Engineer: The target is a RING-type domain-containing protein from Percomorphaceae, possibly a single domain of it: PSSTPTKQEKCYNPHDPTLTFVDGEDDLDFLYEGFKSRRAKMSCGHAVTPTSLTNWCRRLLDQGRSRFVCGGSGCSAEWTFAEVCKMALLTPEEMEYFQKTMEFNAARQTLATKLCPGCGFAVTRENGSDLNVLCKVCTAVKGRLFEFCWQCLREWKGARPRKDRCENDDCSNPSLETQKKNACADITWYGYGVHVECPCTCLLTSCIAAPRQTSIPVWKKK

The starting minibinder is: SEEEIQTLKDDLDILKQYRGYSREQLEIIIDLLIEAKFHYESEGNEELASLIDQMIDEVKEIAKEQ

Predicted starting complex, target first:
């Protein structure tokens, strides 16, 4: 190509009256990159630049989240998609990617996924109507079949397959209304998957103590 | 667990004192800290998530000094 414009870092318009500019540090610039834009306050009060906010939100989406939460220390504020679009100066292409990924992540989280009561890892139900659900991780770890009840989340008791209850005492179905609400409202956070040989904390400690370790295990990002 | 809490406190102490990290090592550390933060928040473990936040703040201080 004869001429390629220098890829410019996104910057706020300093005359935008809808922004609250601050002279402080960029709260999402974790490695002190020194992004050029003026800092502006998010609804939670933390200061961002368009690039640091874009990078943070991409990270949230890459981790499978469908909602945007502040990355500031000790902050639990949630941002709307509209606020993120405005404050990250998302291009139309970025907005489309963010929206589609949010919808995909949300659907995946609500679609037949619950945490196994035996190990805490996410389990996807293979049969959408049977309440007896196999946990592959527990089955592998225990060396024997482990199933749990999708309704009451206790180890399965009784005949299989079954769609209305297990035989644990408290697994009476209180109503179809409750069942429908549980199926629709069950959004579970997806953990680091099923790789149990090097948990996140073990790898983290290895990297922090680097003077005593000359190699760092290669982890695949999802 | 109490062992996890102590491990993260020990790691935090290292981050407060050690300054020999390369930029690339800090990039790996910050990625792992953020992933750990999400993990502990998903478990509802506010104490460990708070320790991770403190560690992220220390990584920012180390990066600023470089």

Analyst: Every structure and binding outcome here is computed rather than measured.

Engineer: What happens with Ile34→Val and Lys37→Arg in the binder?

Analyst: Predicted binding is about the same, so neither mutation is kept. The smaller Val34, in helix 2, still rests against the target's Trp56 and Arg59 but no longer reaches its Phe30. Arg37 hydrogen-bonds to the target backbone at Gly71, Gly72 and Cys75, a loop the lysine only grazed, yet the pair brings no net benefit.

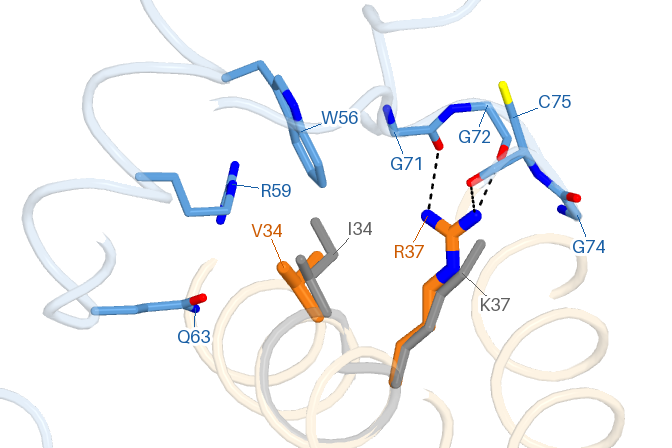
Ile34→Val and Lys37→Arg near target Trp56, Arg59 and Gly71, with old side chains gray, new ones orange and target residues blue. Dashes in these pictures mark polar contacts in a single prediction; the description keeps to bonds found in a majority of the models.

Engineer: And Ile34→Asp with Lys37→Leu?

Analyst: That is a large predicted loss, with no reliable placement of the binder. Ile34 lay against the target's Phe30, Trp56 and Arg59, and burying a charge beside those rings is probably costly, though Leu37 may share the blame.

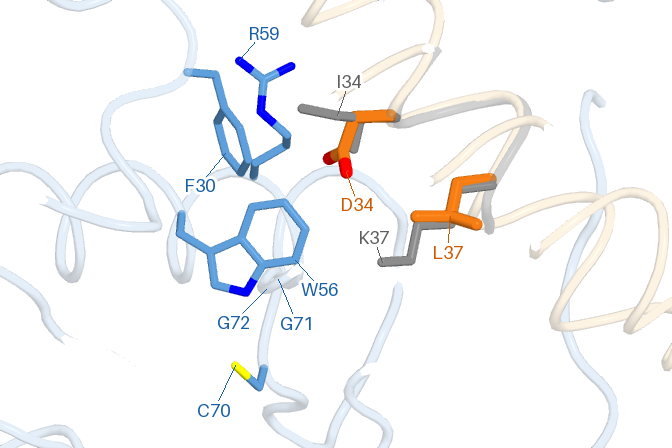
Ile34→Asp and Lys37→Leu laid onto the earlier pose, near target Phe30, Trp56 and Gly71.

Engineer: What about Lys37→Met and Met55→Gly?

Analyst: The variant is predicted to bind far worse, and again no trustworthy pose emerges. Both original residues hardly contacted the target, so contacts explain little. Glycine might destabilize the binder's helix 3.

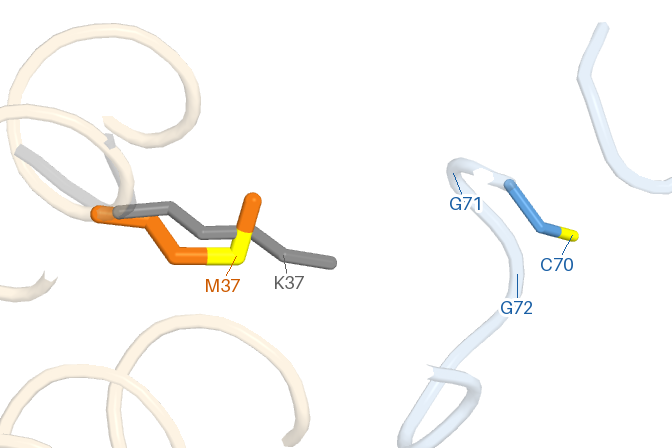
Lys37→Met laid onto the earlier pose, beside target Cys70, Gly71 and Gly72.

Engineer: The next step is Leu8→Ile with Glu27→Met.

Analyst: It gives a predicted loss. Met27 lies against the target's Leu31 as the glutamate did, while Ile8 loses the leucine's faint touch on target Thr201 and Leu204. The pose shifts, and binder residues 11, 14 and 15 in helix 1 come away from the target's Ile208, which may be the real cost.

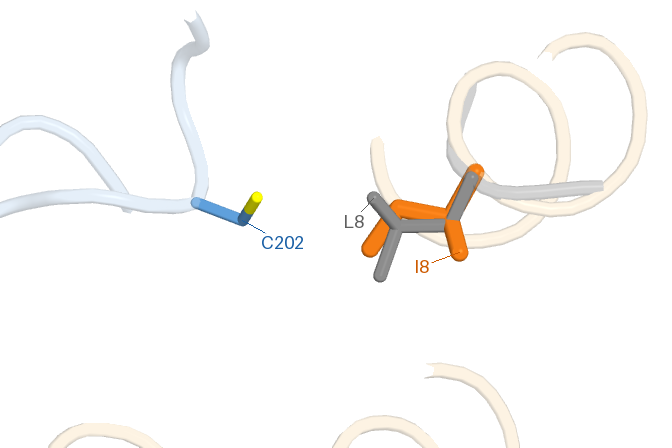
Leu8→Ile near target Cys202, with the old binder laid onto the new pose.

Engineer: How do Glu4→Lys and Met55→Tyr fare?

Analyst: They are predicted to bind worse. Binder position 4 only brushes the target's Thr201 with either charge. Tyr55 settles against target Ile208, but the binder's Tyr18, Ile29 and Ile30 lose their hold on target Pro211, Cys207 and Leu31, respectively. The bulky ring may disturb neighboring packing.

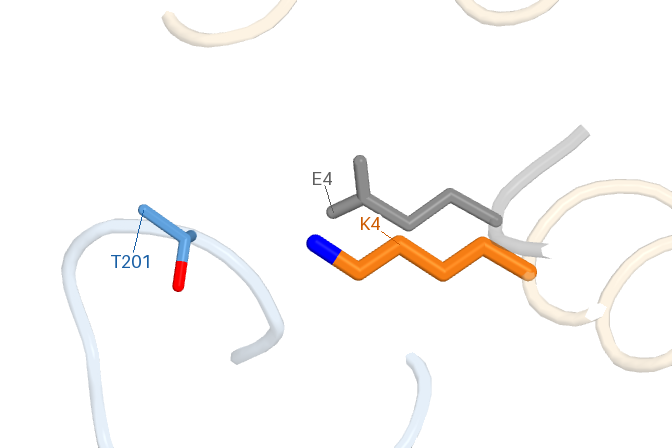
Glu4→Lys beside target Thr201.

Engineer: Then Asp11→Phe with Ile34→Val?

Analyst: This is a predicted gain, and it becomes the working design. Asp11, in helix 1, hydrogen-bonded to the target's Thr205 and lay against its Ile208. In a shifted pose, Phe11 only skims target Trp219. Val34 retains target Trp56 and Arg59, while the binder's Phe38 adds target Val69 and its Asp31 gains a backbone hydrogen bond with target Gln63. Helix 1 actually loses packing, so the contacts don't clearly explain the gain. Removing a charge from a largely nonpolar surface may help.

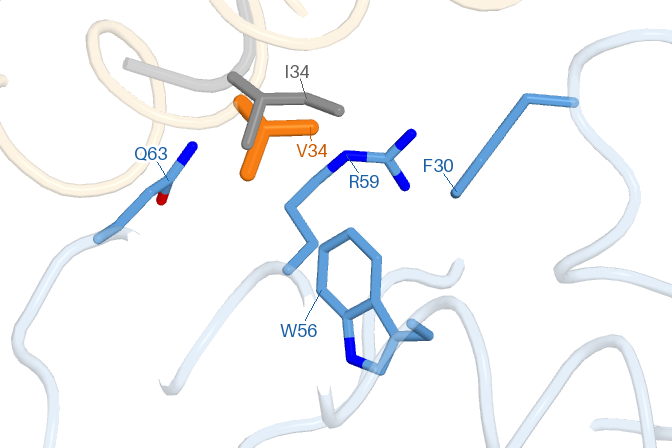
Ile34→Val among target Phe30, Trp56, Arg59 and Gln63.

Engineer: What do Arg23→Ile and Asp31→Arg do?

Analyst: Predicted binding falls sharply, with no dependable pose. Arg23 hydrogen-bonded to the backbone of the target's Leu31 and paired with its Glu33, while Asp31 formed a salt bridge with its Arg59. Isoleucine cannot make those polar links, and Arg31 would face a like charge, so either mutation could be responsible.

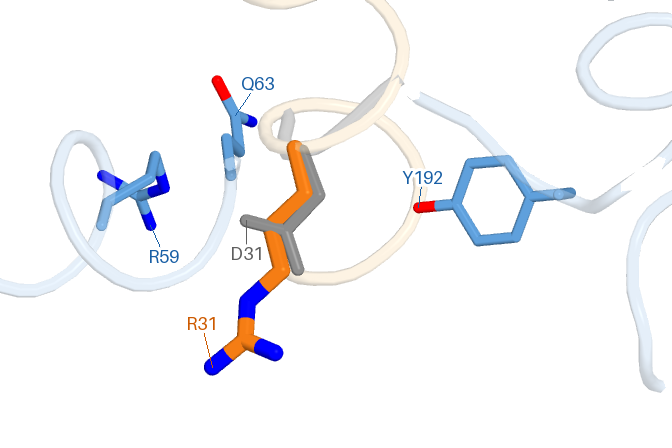
Asp31→Arg laid onto the earlier pose, near target Arg59, Gln63 and Tyr192.

Engineer: And Ile30→Leu with Glu35→Ala?

Analyst: The pair is predicted to bind better, and both join the working design. In helix 2, Ile30 packed only against the target's Phe30, whereas Leu30 also reaches its Leu31 and Arg59, suggesting that leucine's shape fits this patch well. Glu35 made only glancing contact, so alanine sacrifices little. The pose shifts too, bringing the binder's Phe11 onto target Leu204 and Thr205, and its Ile14 back onto target Ile208.

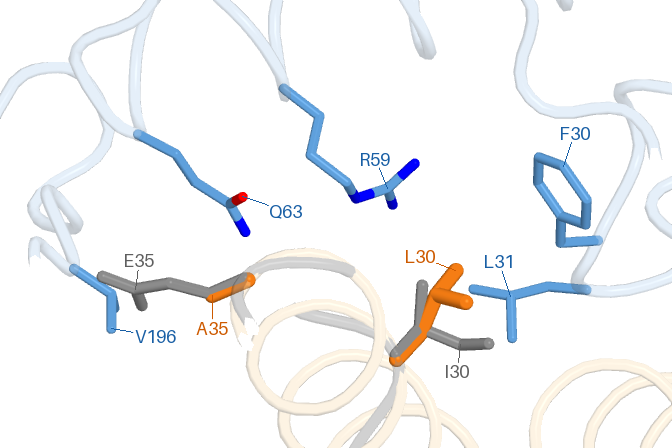
Ile30→Leu and Glu35→Ala near target Phe30, Leu31, Arg59 and Gln63, with the old binder laid onto the new pose.

Engineer: What about Phe11→Leu and Tyr21→Phe?

Analyst: There is no real predicted change, and the working design stays. Leu11 covers the target's Leu204, Thr205 and Ile208 just as phenylalanine does, so a ring seems unnecessary. Phe21, in the binder's first loop, keeps its packing on target Ile208 and Pro211 but lacks the hydroxyl that bonded to the Ile208 backbone.

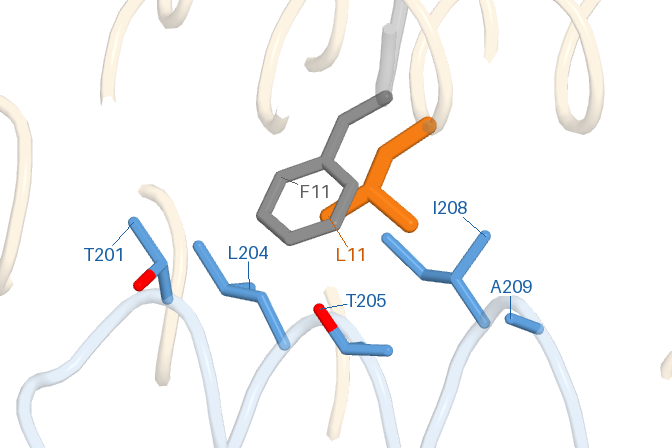
Phe11→Leu against target Leu204, Thr205 and Ile208.

Engineer: Next come Ala35→Asn and Phe38→Lys.

Analyst: The predicted loss is large. Phe38, in helix 2, nestled among the target's Trp56, Leu60, Arg65 and Val69. Lys38 keeps only Arg65 and puts a positive charge beside it. Asn35 gains a hydrogen bond to the backbone of target Cys198, but that probably cannot repay the lost nonpolar packing.

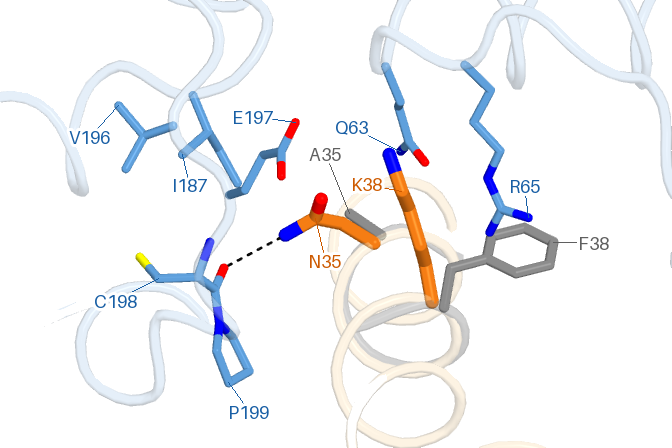
Ala35→Asn and Phe38→Lys near target Gln63, Arg65 and Cys198.

Engineer: How about Ser42→Glu and Ala63→Ser?

Analyst: They bring a predicted gain and are carried forward. Ser42 had no lasting target contact, while Glu42 forms a salt bridge with the target's Arg65. Ser63, in helix 3, rests on target Leu31 as alanine did, and the binder's Ile28 picks up target Pro217. The new charge pair is a plausible cause, though neither mutation appears alone.

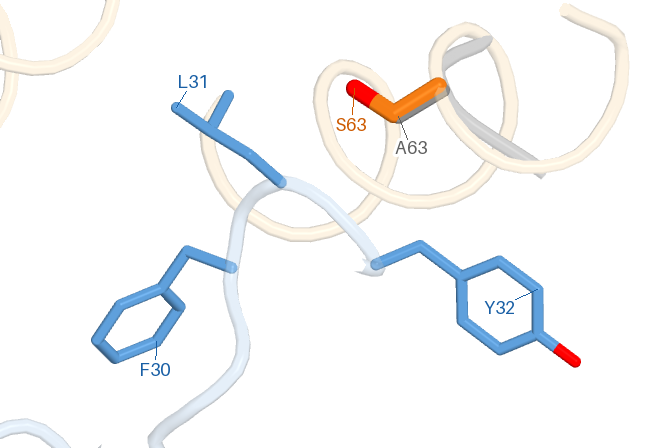
Ala63→Ser beside target Phe30, Leu31 and Tyr32.

Engineer: And Leu30→Val with Phe38→Asn?

Analyst: That variant is predicted to bind much worse. The shorter Val30 keeps the target's Phe30 and Leu31 but misses its Arg59. Asn38 trades the ring's whole pocket for a hydrogen bond to target Gln63. As with lysine, a polar side chain seems a poor substitute there.

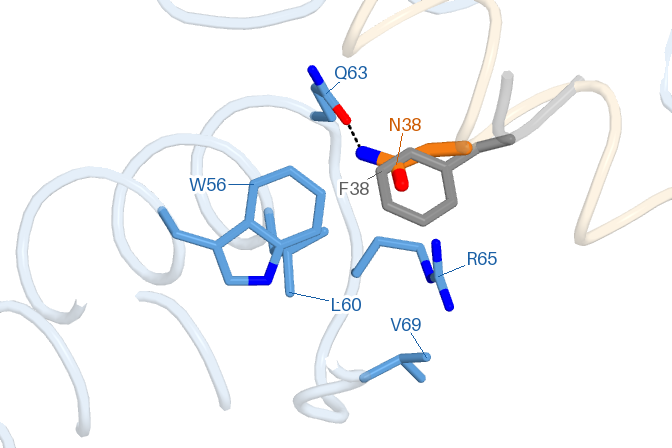
Phe38→Asn among target Trp56, Leu60, Gln63, Arg65 and Val69.

Engineer: What happens when Tyr21→Phe meets Lys37→Arg?

Analyst: The result is a predicted loss, although each appeared earlier in a neutral step. Arg37 again bonds to the target backbone, at Gly72 and Cys75. This time the pose shifts, Phe21 leaves target Ile208 and Pro211, and the binder's Phe11 and Ile14 lose packing. Tolerance for these mutations apparently depends on the surrounding sequence.

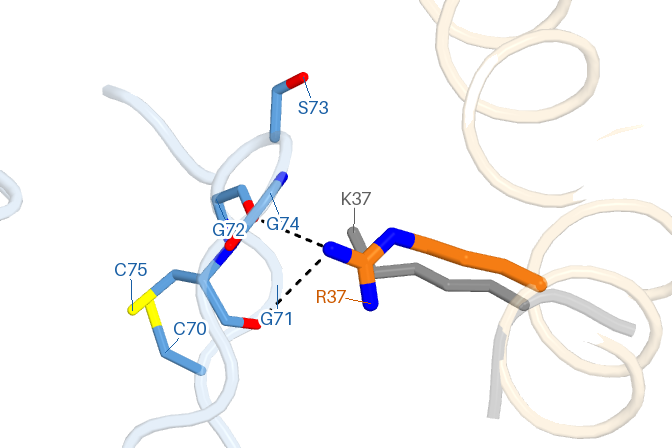
Lys37→Arg beside the target stretch from Cys70 to Cys75.

Engineer: Then Gln25→Ile and Asp31→Glu?

Analyst: Binding is predicted to be far worse. Ile25 cannot replace the glutamine's hydrogen bond to the backbone of the target's Pro211. Glu31 preserves the negative charge and the backbone bond with target Gln63, yet loses the salt bridges to target Arg59 and Lys220. Side-chain length may matter as well as charge.

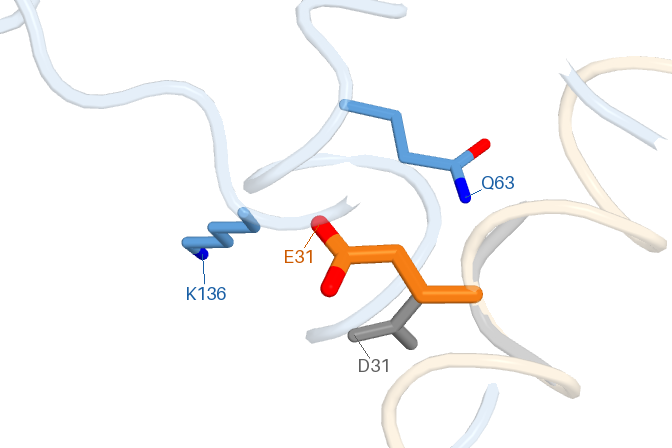
Asp31→Glu near target Gln63 and Lys136, with the old binder laid onto the new pose.

Engineer: What about Val34→Asp and Lys64→Tyr?

Analyst: A large predicted loss follows, and the binder finds no convincing pose. Aspartate again replaces a nonpolar residue against the target's Trp56. Tyrosine also removes the charge with which Lys64, in helix 3, paired with target Glu25, so both mutations are suspect.

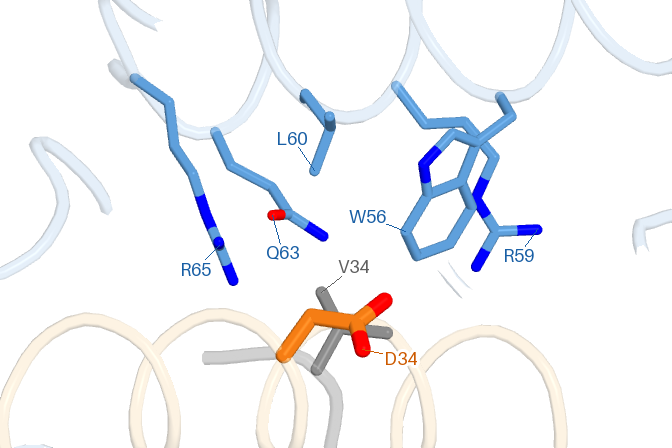
Val34→Asp near target Trp56, Arg59 and Leu60.

Engineer: And Val34→Gln with His39→Ile?

Analyst: These are predicted to bind much worse. Gln34 keeps the valine's contacts and even hydrogen-bonds to the target's Arg59, but nearby binder residues Leu30, Asp31 and Phe38 each lose an interaction, perhaps through crowding. Ile39 also abandons target Cys198 and Pro199, where the histidine rested.

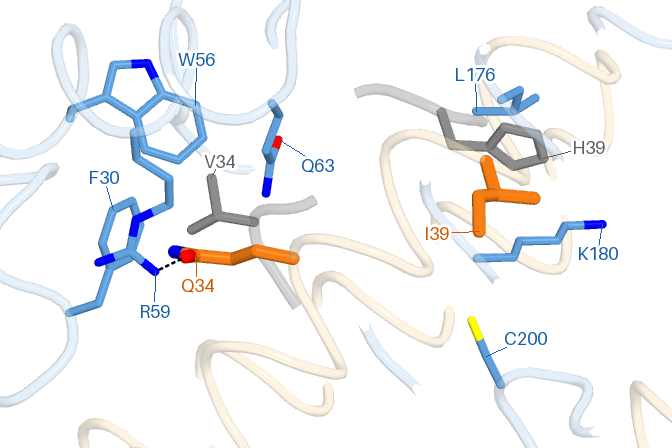
Val34→Gln and His39→Ile with target Trp56, Arg59, Leu176 and Lys180.

Engineer: How do Asp57→Ser and Lys60→Gln compare?

Analyst: They give a predicted loss. Binder position 57 makes no sustained target contact either way. Gln60 stays on the target's Phe30 and swaps a backbone hydrogen bond from target Asp26 to Asp29, but gives up the lysine's contact with target Tyr32 and its salt bridge to target Glu25. The binder's Lys64 loses its bridge to Glu25 too. This acidic loop seems to prefer positive partners.

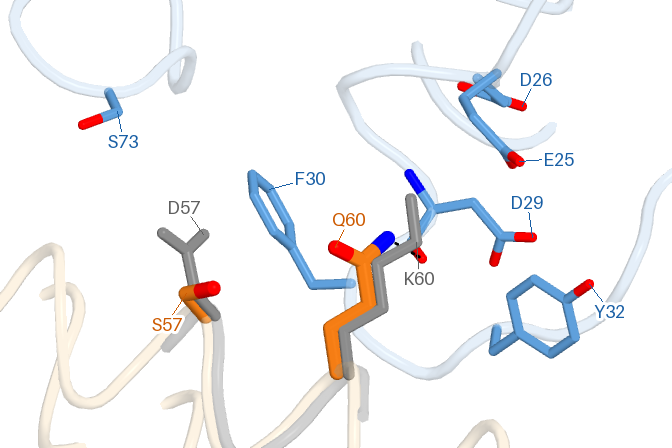
Asp57→Ser and Lys60→Gln near target Glu25, Asp26, Asp29 and Phe30.

Engineer: What do Arg23→Tyr and Ile29→Leu do?

Analyst: Predicted binding is essentially level, so neither is kept. Tyr23 replaces the arginine's bond to the backbone of the target's Leu31 with packing there and a hydrogen bond to target Glu33. Leu29 keeps target Ile208 but loses Cys207. Those changes may roughly cancel.

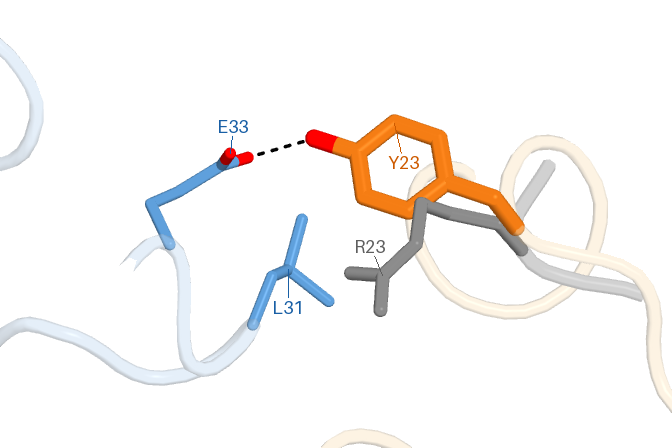
Arg23→Tyr beside target Leu31 and Glu33.

Engineer: Which design is best overall?

Analyst: The working design carrying Asp11→Phe, Ile30→Leu, Ile34→Val, Glu35→Ala, Ser42→Glu and Ala63→Ser. It is predicted to bind far better than the start, with a confidently modelled interface. Its sequence is: SEEEIQTLKDFLDILKQYRGYSREQLEIILDLLVAAKFHYEEEGNEELASLIDQMIDEVKEISKEQ

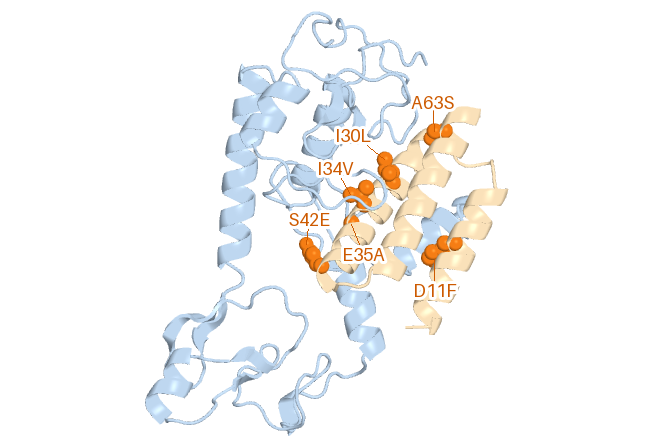
The final complex, with the target pale blue, the binder pale orange and side chains that differ from the start as orange spheres.

Engineer: What does this target want from a binder?

Analyst: The mutations came in pairs, so single-position preferences are inferences. The predictions favor a nonpolar center on binder helix 2: Leu30 against the target's Phe30 and Leu31, valine or isoleucine at 34 against its Trp56, and Phe38 among its Trp56, Leu60 and Val69. The target's helix around Leu204 and Ile208 suits phenylalanine or leucine at binder position 11, supported by the binder's Ile14, Tyr21, Ile29 and Leu32.

Around that packing, they favor matched charges: the binder's short Asp31 for target Arg59 and Lys220, its Glu42 for target Arg65, and its Lys60 and Lys64 for target Glu25. The binder's Gln25 and His39 are also worth retaining.

They argue against polar or charged residues at binder positions 34 and 38, lengthening or reversing the charge at 31, and glycine within helix 3. Above all, the predictions do not favor trading close nonpolar packing for a new hydrogen bond.